Q: The target is a DUF4258 domain-containing protein: MLNQEERIKETLTQPRIIKRSNYIETVLLYYRLYGQTPVTRKYLLVVQITNSIGYVKTAFYTDRIKKGETIWEK

The starting minibinder is: SNPDDDDDEEEIIILIALVESIRSQVEEARNNPRARRSLRSLLRQIIEKLREIIERTGNEAARTALRAAERILRQL

Structure prediction before any mutation:
Amino acid sequence: MLNQEERIKETLTQPRIIKRSNYIETVLLYYRLYGQTPVTRKYLLVVQITNSIGYVKTAFYTDRIKKGETIWEK
Amino acid sequence: SNPDDDDDEEEIIILIALVESIRSQVEEARNNPRARRSLRSLLRQIIEKLREIIERTGNEAARTALRAAERILRQL
């Protein structure tokens, strides 16, 4: 089972979908599905700044992919 | 419920998470002018959006995040 750091790397390199934040244009939202069953499935959302010199990255699980501009989709 | 409200709630959670991430970087950024400028710029954008959300919705989590973001900006 992958740990959180490994899942963050996996989500950044092999996302299901990448969305742009509706509020801050430099913020990208990388989603990847994790979980073994329909009941336990959740998206890992990795939030990343596209041109940050300071390393600003955060991640958390969510049940949905928010609406908005799609940058890339698998 | 209103689909825009659900999207707003997710974006508020994202903004809160960004504020917390910036907070963890204040000490490192303090003596790095490019990092400090980049974090201040991002934080100002977050503050602007939090104020807009609070004005429109009165969201309490956004109010709390705004106060935290303003404190962090004063430290940068």

A: All structures and binding outcomes here are computed, not measured.

Q: Binder Gln25 hydrogen-bonds to target Tyr55's backbone, and binder Leu42 rests against target Ile24, Ile49 and Val56. Should I prioritize glutamate in place of Gln25 with isoleucine in place of Leu42?

A: No, predicted binding falls. Glu25 trades the hydrogen bond for contact with target Val56, and Ile42 keeps only target Ile49. Either loss could matter.

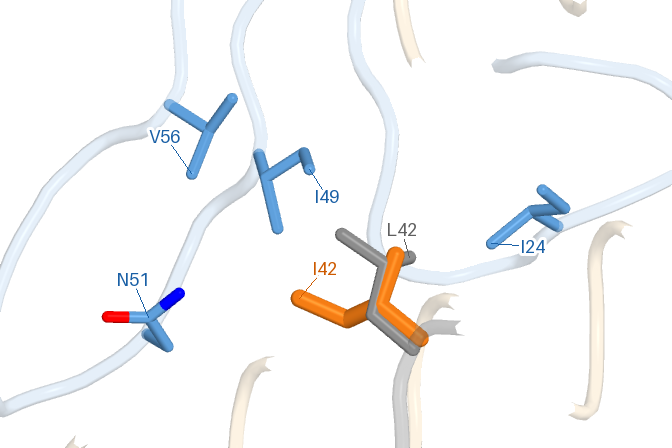
Isoleucine (orange) in place of binder Leu42 (gray), with target Ile24, Ile49 and Val56 (blue). The close-ups each come from a single predicted structure, whose polar contacts are dashed; the text follows the consensus of the predictions, so the two can differ.

Q: Binder Asp6 grazes target Arg64. Will tyrosine in place of Asp6 weaken binding?

A: No, predicted binding is about equal. Tyr6 leans on Arg64, but binder Asp7 loses its salt bridge there, perhaps cancelling any gain.

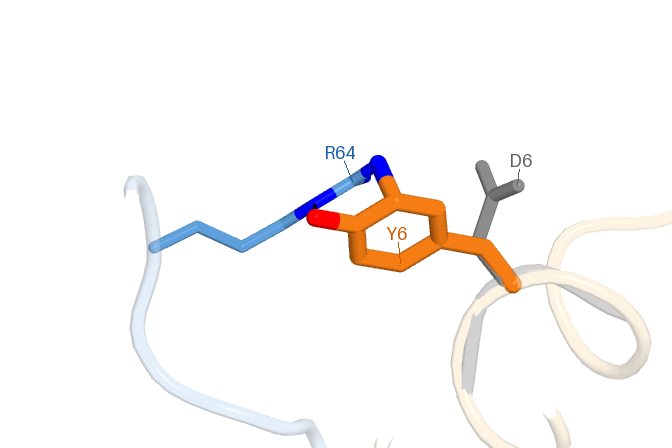
Tyrosine in place of binder Asp6, with target Arg64.

Q: Binder Ile53 contacts target Tyr23. Would you expect leucine in place of Ile53 to help?

A: No, it is expected to hinder engagement. Leucine makes no stable target contact, so its different branching may withdraw support from that loop tyrosine.

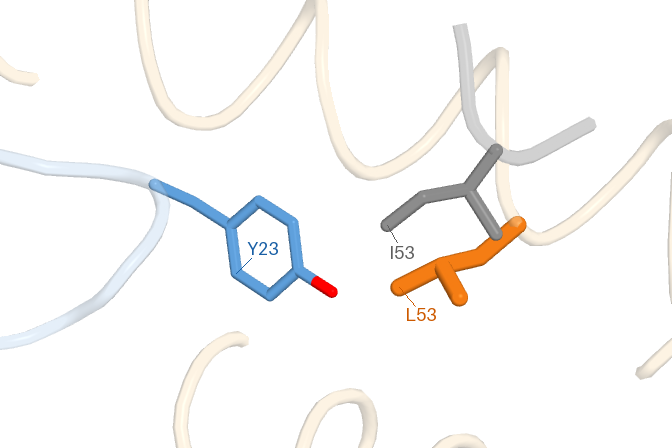
Leucine in place of binder Ile53, with target Tyr23.

Q: Binder Glu11 hydrogen-bonds to target Ser21 and Asn22's backbone, touches Tyr23 and pairs with Lys66. Binder Ile14 covers target Leu29, Leu45, Val47 and Phe60. Evaluate glutamine in place of Glu11 with glutamate in place of Ile14.

A: Predicted affinity drops sharply, and no reliable binding arrangement emerges. Removing the charge facing Lys66 and burying one against hydrophobic strands could both be costly.

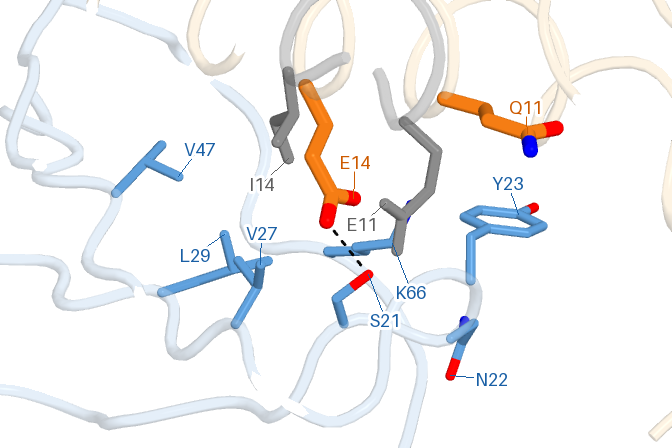
Glutamine and glutamate in place of binder Glu11 and Ile14, with target Ser21, Leu29, Val47 and Lys66.

Q: Binder Asp7 pairs with target Arg64 and hydrogen-bonds to Lys67's backbone; binder Ile46 touches target Ile24. Should I prioritize tyrosine in place of Asp7 with glutamate in place of Ile46?

A: No, predicted binding falls steeply. Tyr7 contacts target Tyr23 instead, while Glu46 puts a charge against nonpolar Ile24. The lost polar bonds and that mismatch may both contribute.

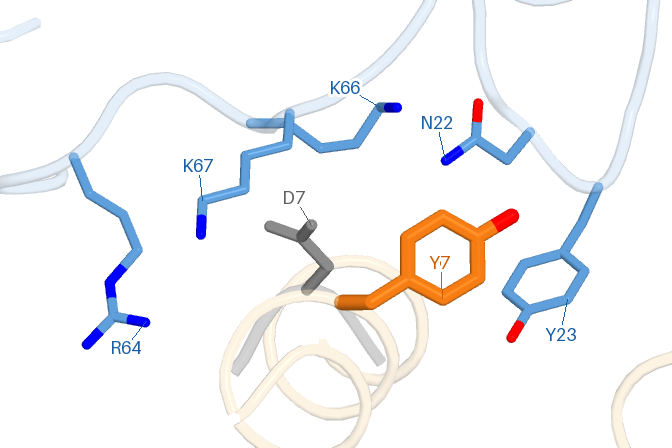
Tyrosine in place of binder Asp7, with target Tyr23, Arg64 and Lys67.

Q: Binder Ile13 touches target Phe60, and binder Lys49 touches target Tyr23. Will arginine in place of each make binding worse?

A: No, predicted binding improves, making this the current lead. Both keep their contacts and add hydrogen bonds, Arg13 to target Tyr61's backbone and Arg49 to Tyr23. Either bond might explain the gain.

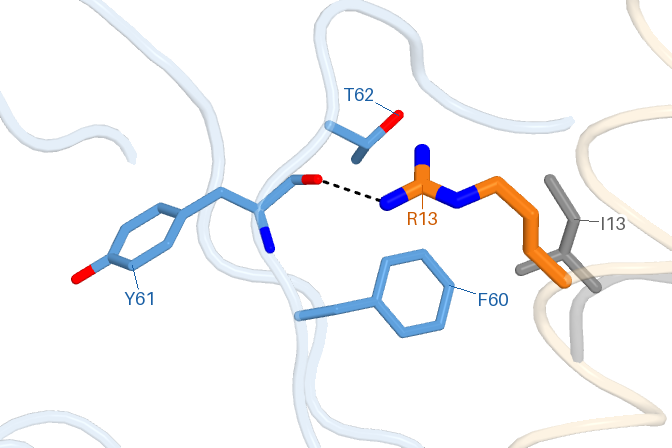
Arginine in place of binder Ile13, with target Phe60 and Tyr61.

Q: Would glutamate in place of binder Gln45, which contacts target Ile24, help alongside lysine in place of Arg49, which bonds to target Tyr23?

A: No, modelled engagement seems unaffected. Glu45 only brushes Ile24, and Lys49 touches Tyr23 without the hydrogen bond. This hints that Arg13 matters more in the previous trial.

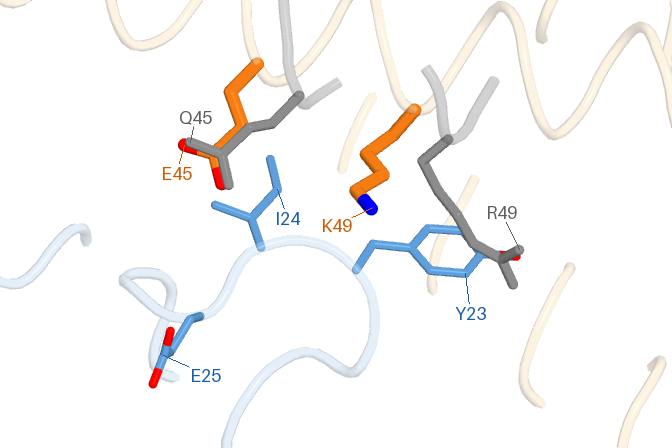
Glutamate and lysine in place of binder Gln45 and Arg49, with target Tyr23 and Ile24.

Q: Binder Ala17 sits against target Thr58 and Phe60; binder Ser21 skims target Val56, Lys57 and Thr58. Evaluate phenylalanine in place of Ala17 with threonine in place of Ser21.

A: Predicted affinity decreases greatly. Phe17 keeps alanine's partners and Thr21 meets Val56, so the contacts don't explain it. The ring may crowd the target strand.

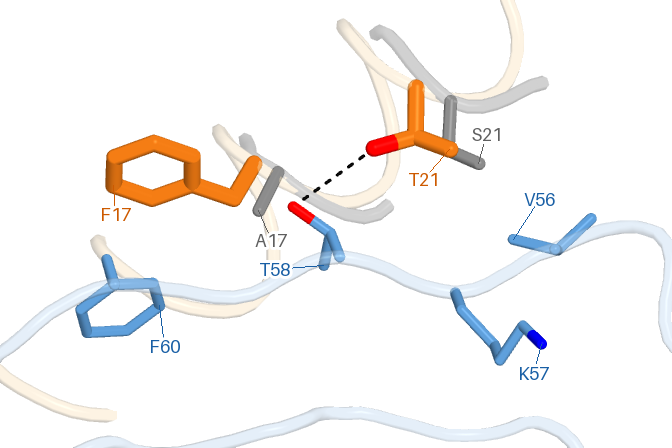
Phenylalanine and threonine in place of binder Ala17 and Ser21, with target Val56, Thr58 and Phe60.

Q: Binder Glu10 hydrogen-bonds to target Thr62 and touches Arg64 and Lys66; binder Leu15 grazes target Ile24. Should I prioritize glutamine in place of Glu10 with phenylalanine in place of Leu15?

A: Yes, predicted binding rises, and both join the current lead. Gln10 hydrogen-bonds to target Tyr31, Thr62 and Arg64's backbone and touches Leu45, while Phe15 lies against target Tyr23 and Ile24. An amide that both donates and accepts hydrogen bonds may help, as may the broad ring.

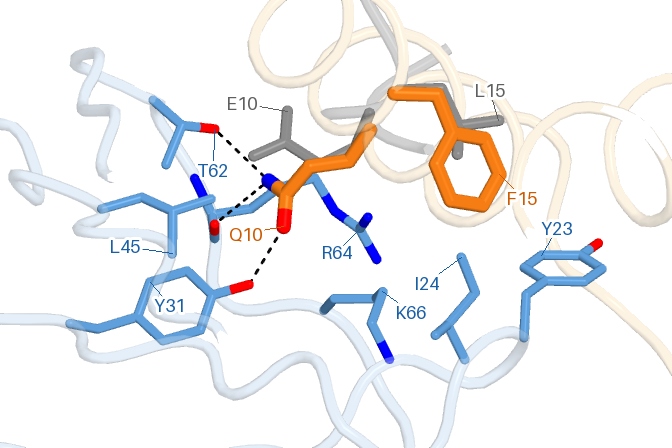
Glutamine and phenylalanine in place of binder Glu10 and Leu15, with target Tyr23, Ile24, Tyr31 and Thr62.

Q: Will tryptophan in place of that hydrogen-bonding Gln10 weaken binding, together with leucine in place of Ala17, beside target Thr58 and Phe60?

A: Yes, predicted binding is far worse. Trp10 touches target Leu29, Leu45, Phe60, Arg64 and Lys66 but loses the hydrogen bonds. Leu17 keeps alanine's partners, though it may crowd them.

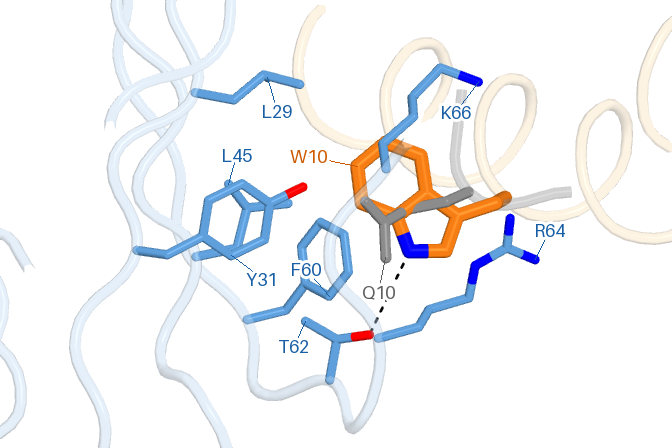
Tryptophan in place of binder Gln10, with target Tyr31, Leu45, Phe60 and Thr62.

Q: Binder Glu11 still bonds to target Ser21, Asn22 and Lys66, and binder Leu42 touches target Ile49. Would isoleucine in place of Glu11 with methionine in place of Leu42 help?

A: No, modelled engagement suffers badly. Ile11 touches target Tyr23 and Lys66 without polar bonds, while Met42 reaches target Ile49 and Val56. Losing glutamate's network seems the likelier cause, though it isn't isolated.

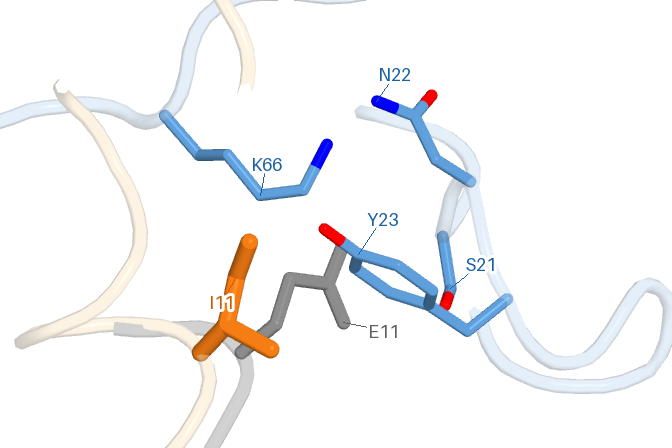
Isoleucine in place of binder Glu11, with target Ser21, Asn22, Tyr23 and Lys66.

Q: Binder Arg13 engages target Phe60 and Tyr61, and binder Arg56 hydrogen-bonds to target Tyr23. Evaluate asparagine in place of Arg13 with isoleucine in place of Arg56.

A: Computed affinity decreases. Asn13 scarcely reaches Phe60, and Ile56 has no lasting target contact. Arginine's reach and hydrogen bonding probably matter at one or both positions.

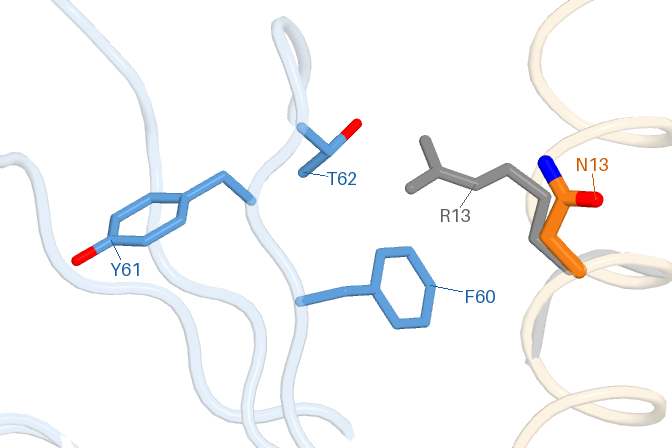
Asparagine in place of binder Arg13, with target Phe60 and Tyr61.

Q: Should I prioritize arginine in place of binder Glu11, the partner of target Lys66, with phenylalanine in place of Ile46, which touches target Ile24?

A: No, predicted binding plunges, leaving no trustworthy complex. Arg11 may repel Lys66, and Phe46 may be too bulky.

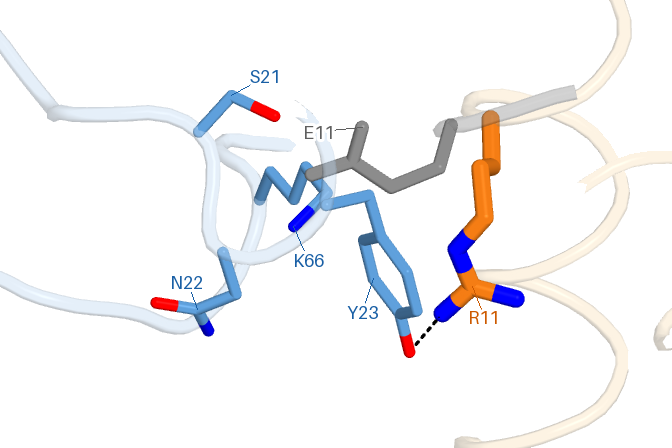
Arginine in place of binder Glu11, with target Ser21, Tyr23 and Lys66.

Q: Binder Gln10 bonds to target Tyr31, Thr62 and Arg64, and binder Arg13 to target Tyr61. Will tryptophan in place of Gln10 with leucine in place of Arg13 worsen binding?

A: Yes, predicted binding is much worse, and the binder's placement is uncertain. Neither replacement seems able to reproduce those hydrogen bonds.

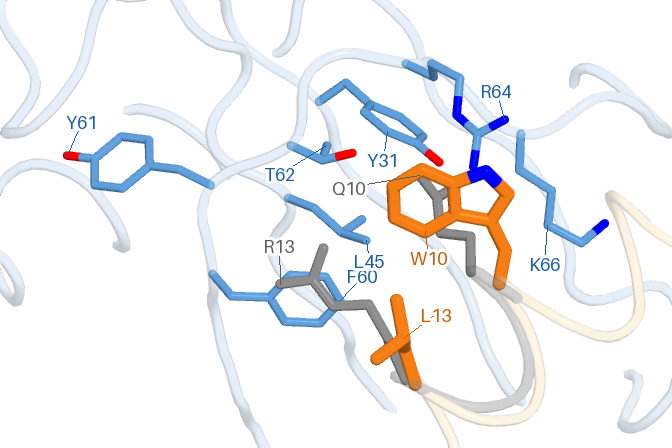
Tryptophan and leucine in place of binder Gln10 and Arg13, with target Tyr31, Tyr61 and Thr62.

Q: Binder Arg34 leans on target Ile53. Would serine in place of Arg34 help?

A: No, predicted engagement is about unchanged. Serine only skims that isoleucine, suggesting the contact is dispensable.

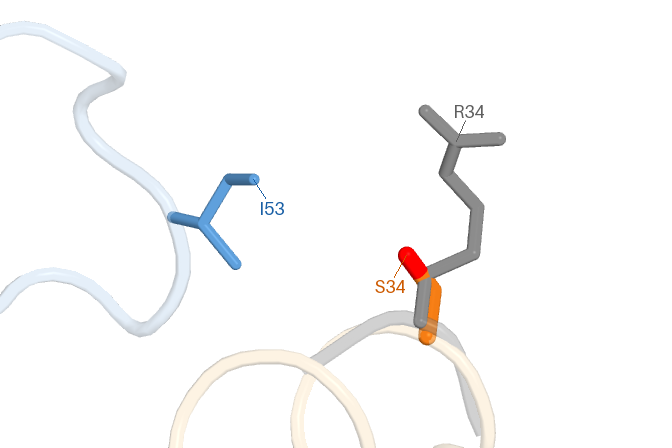
Serine in place of binder Arg34, with target Ile53.

Q: Binder Arg49 now touches target Tyr23 and hydrogen-bonds to its backbone. Evaluate alanine in place of Arg49.

A: Predicted affinity increases, and the substitution joins the current lead. Ala49 still touches Tyr23, and binder Glu52 now does too. A smaller side chain may let the ring settle against the second helix.

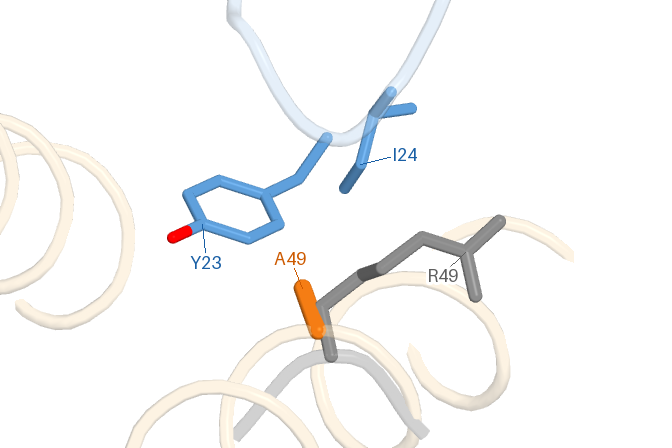
Alanine in place of binder Arg49, with target Tyr23 and Ile24.

Q: Binder Ile14 covers target Leu29, Leu45, Val47 and Phe60, while binder Leu39 has no consistent target contact. Should I prioritize valine in place of Ile14 with histidine in place of Leu39?

A: There is no particular reason to; predicted binding is similar. Val14 loses only Leu45, and His39 grazes target Tyr55 and Val56. Valine apparently preserves enough hydrophobic contact.

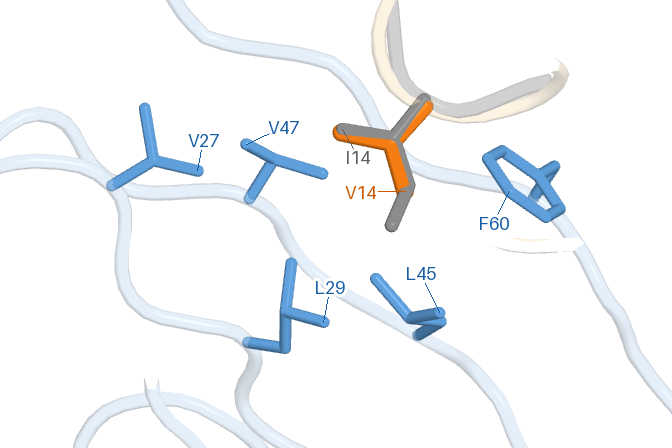
Valine in place of binder Ile14, with target Leu29, Leu45, Val47 and Phe60.

Q: Binder Ser21 brushes target Val56 and Lys57, and binder Ala35 lacks a stable target partner. Will valine in place of Ser21 with methionine in place of Ala35 weaken binding?

A: No, predicted binding is about equal. Val21 meets target Val56 and Met35 meets target Tyr55, so extra contact with this loop seems to add little.

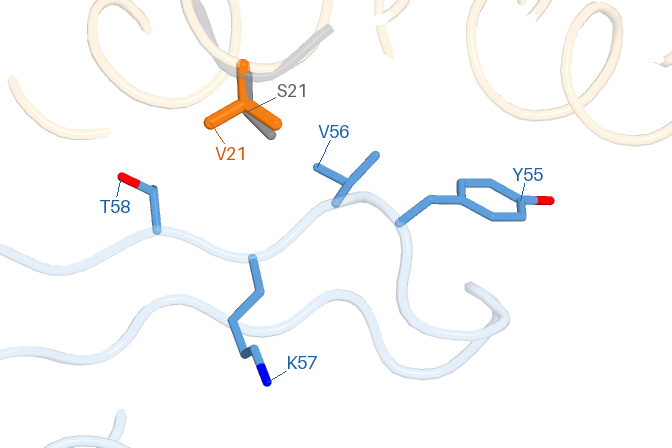
Valine in place of binder Ser21, with target Val56 and Lys57.

Q: Which design is best overall?

A: The current lead, predicted to bind far better than the start. It carries glutamine in place of Glu10, arginine in place of Ile13, phenylalanine in place of Leu15 and alanine in place of Lys49: SNPDDDDDEQEIRIFIALVESIRSQVEEARNNPRARRSLRSLLRQIIEALREIIERTGNEAARTALRAAERILRQL

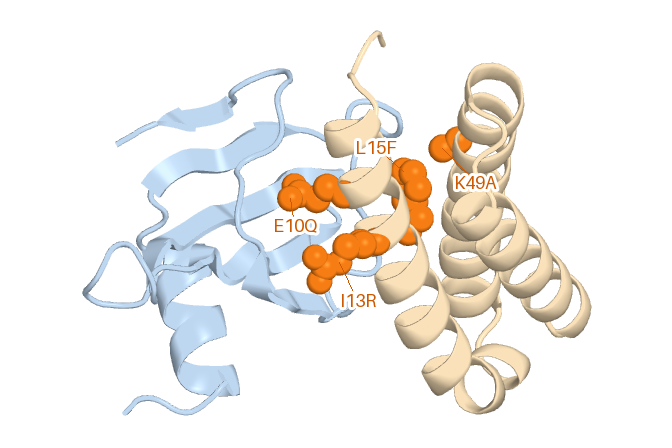
The final complex, with the target pale blue, the binder pale orange and the substituted side chains as orange spheres.

Q: What does this target want from a binder?

A: The predictions favor a helix laying hydrophobic side chains, Ile14 and Leu18, across the target's strands, with a small residue at binder position 17. Polar partners flank that patch: an amide at 10 for target Tyr31 and Thr62, a carboxylate at 11 for target Ser21 and Lys66, and a long hydrogen-bond donor at 13 for target Tyr61's backbone.

They also favor enclosing the target's Tyr23 and Ile24 with the binder's aromatic Phe15, branched Ile46 and Ile53, small Ala49 and hydrogen-bonding Arg56.

They argue against leucine at binder position 53 and, less certainly because those substitutions come in pairs, against tryptophan at 10, replacing Glu11, shortening Arg13, negative charge at 14 or 46, and bulk at 17.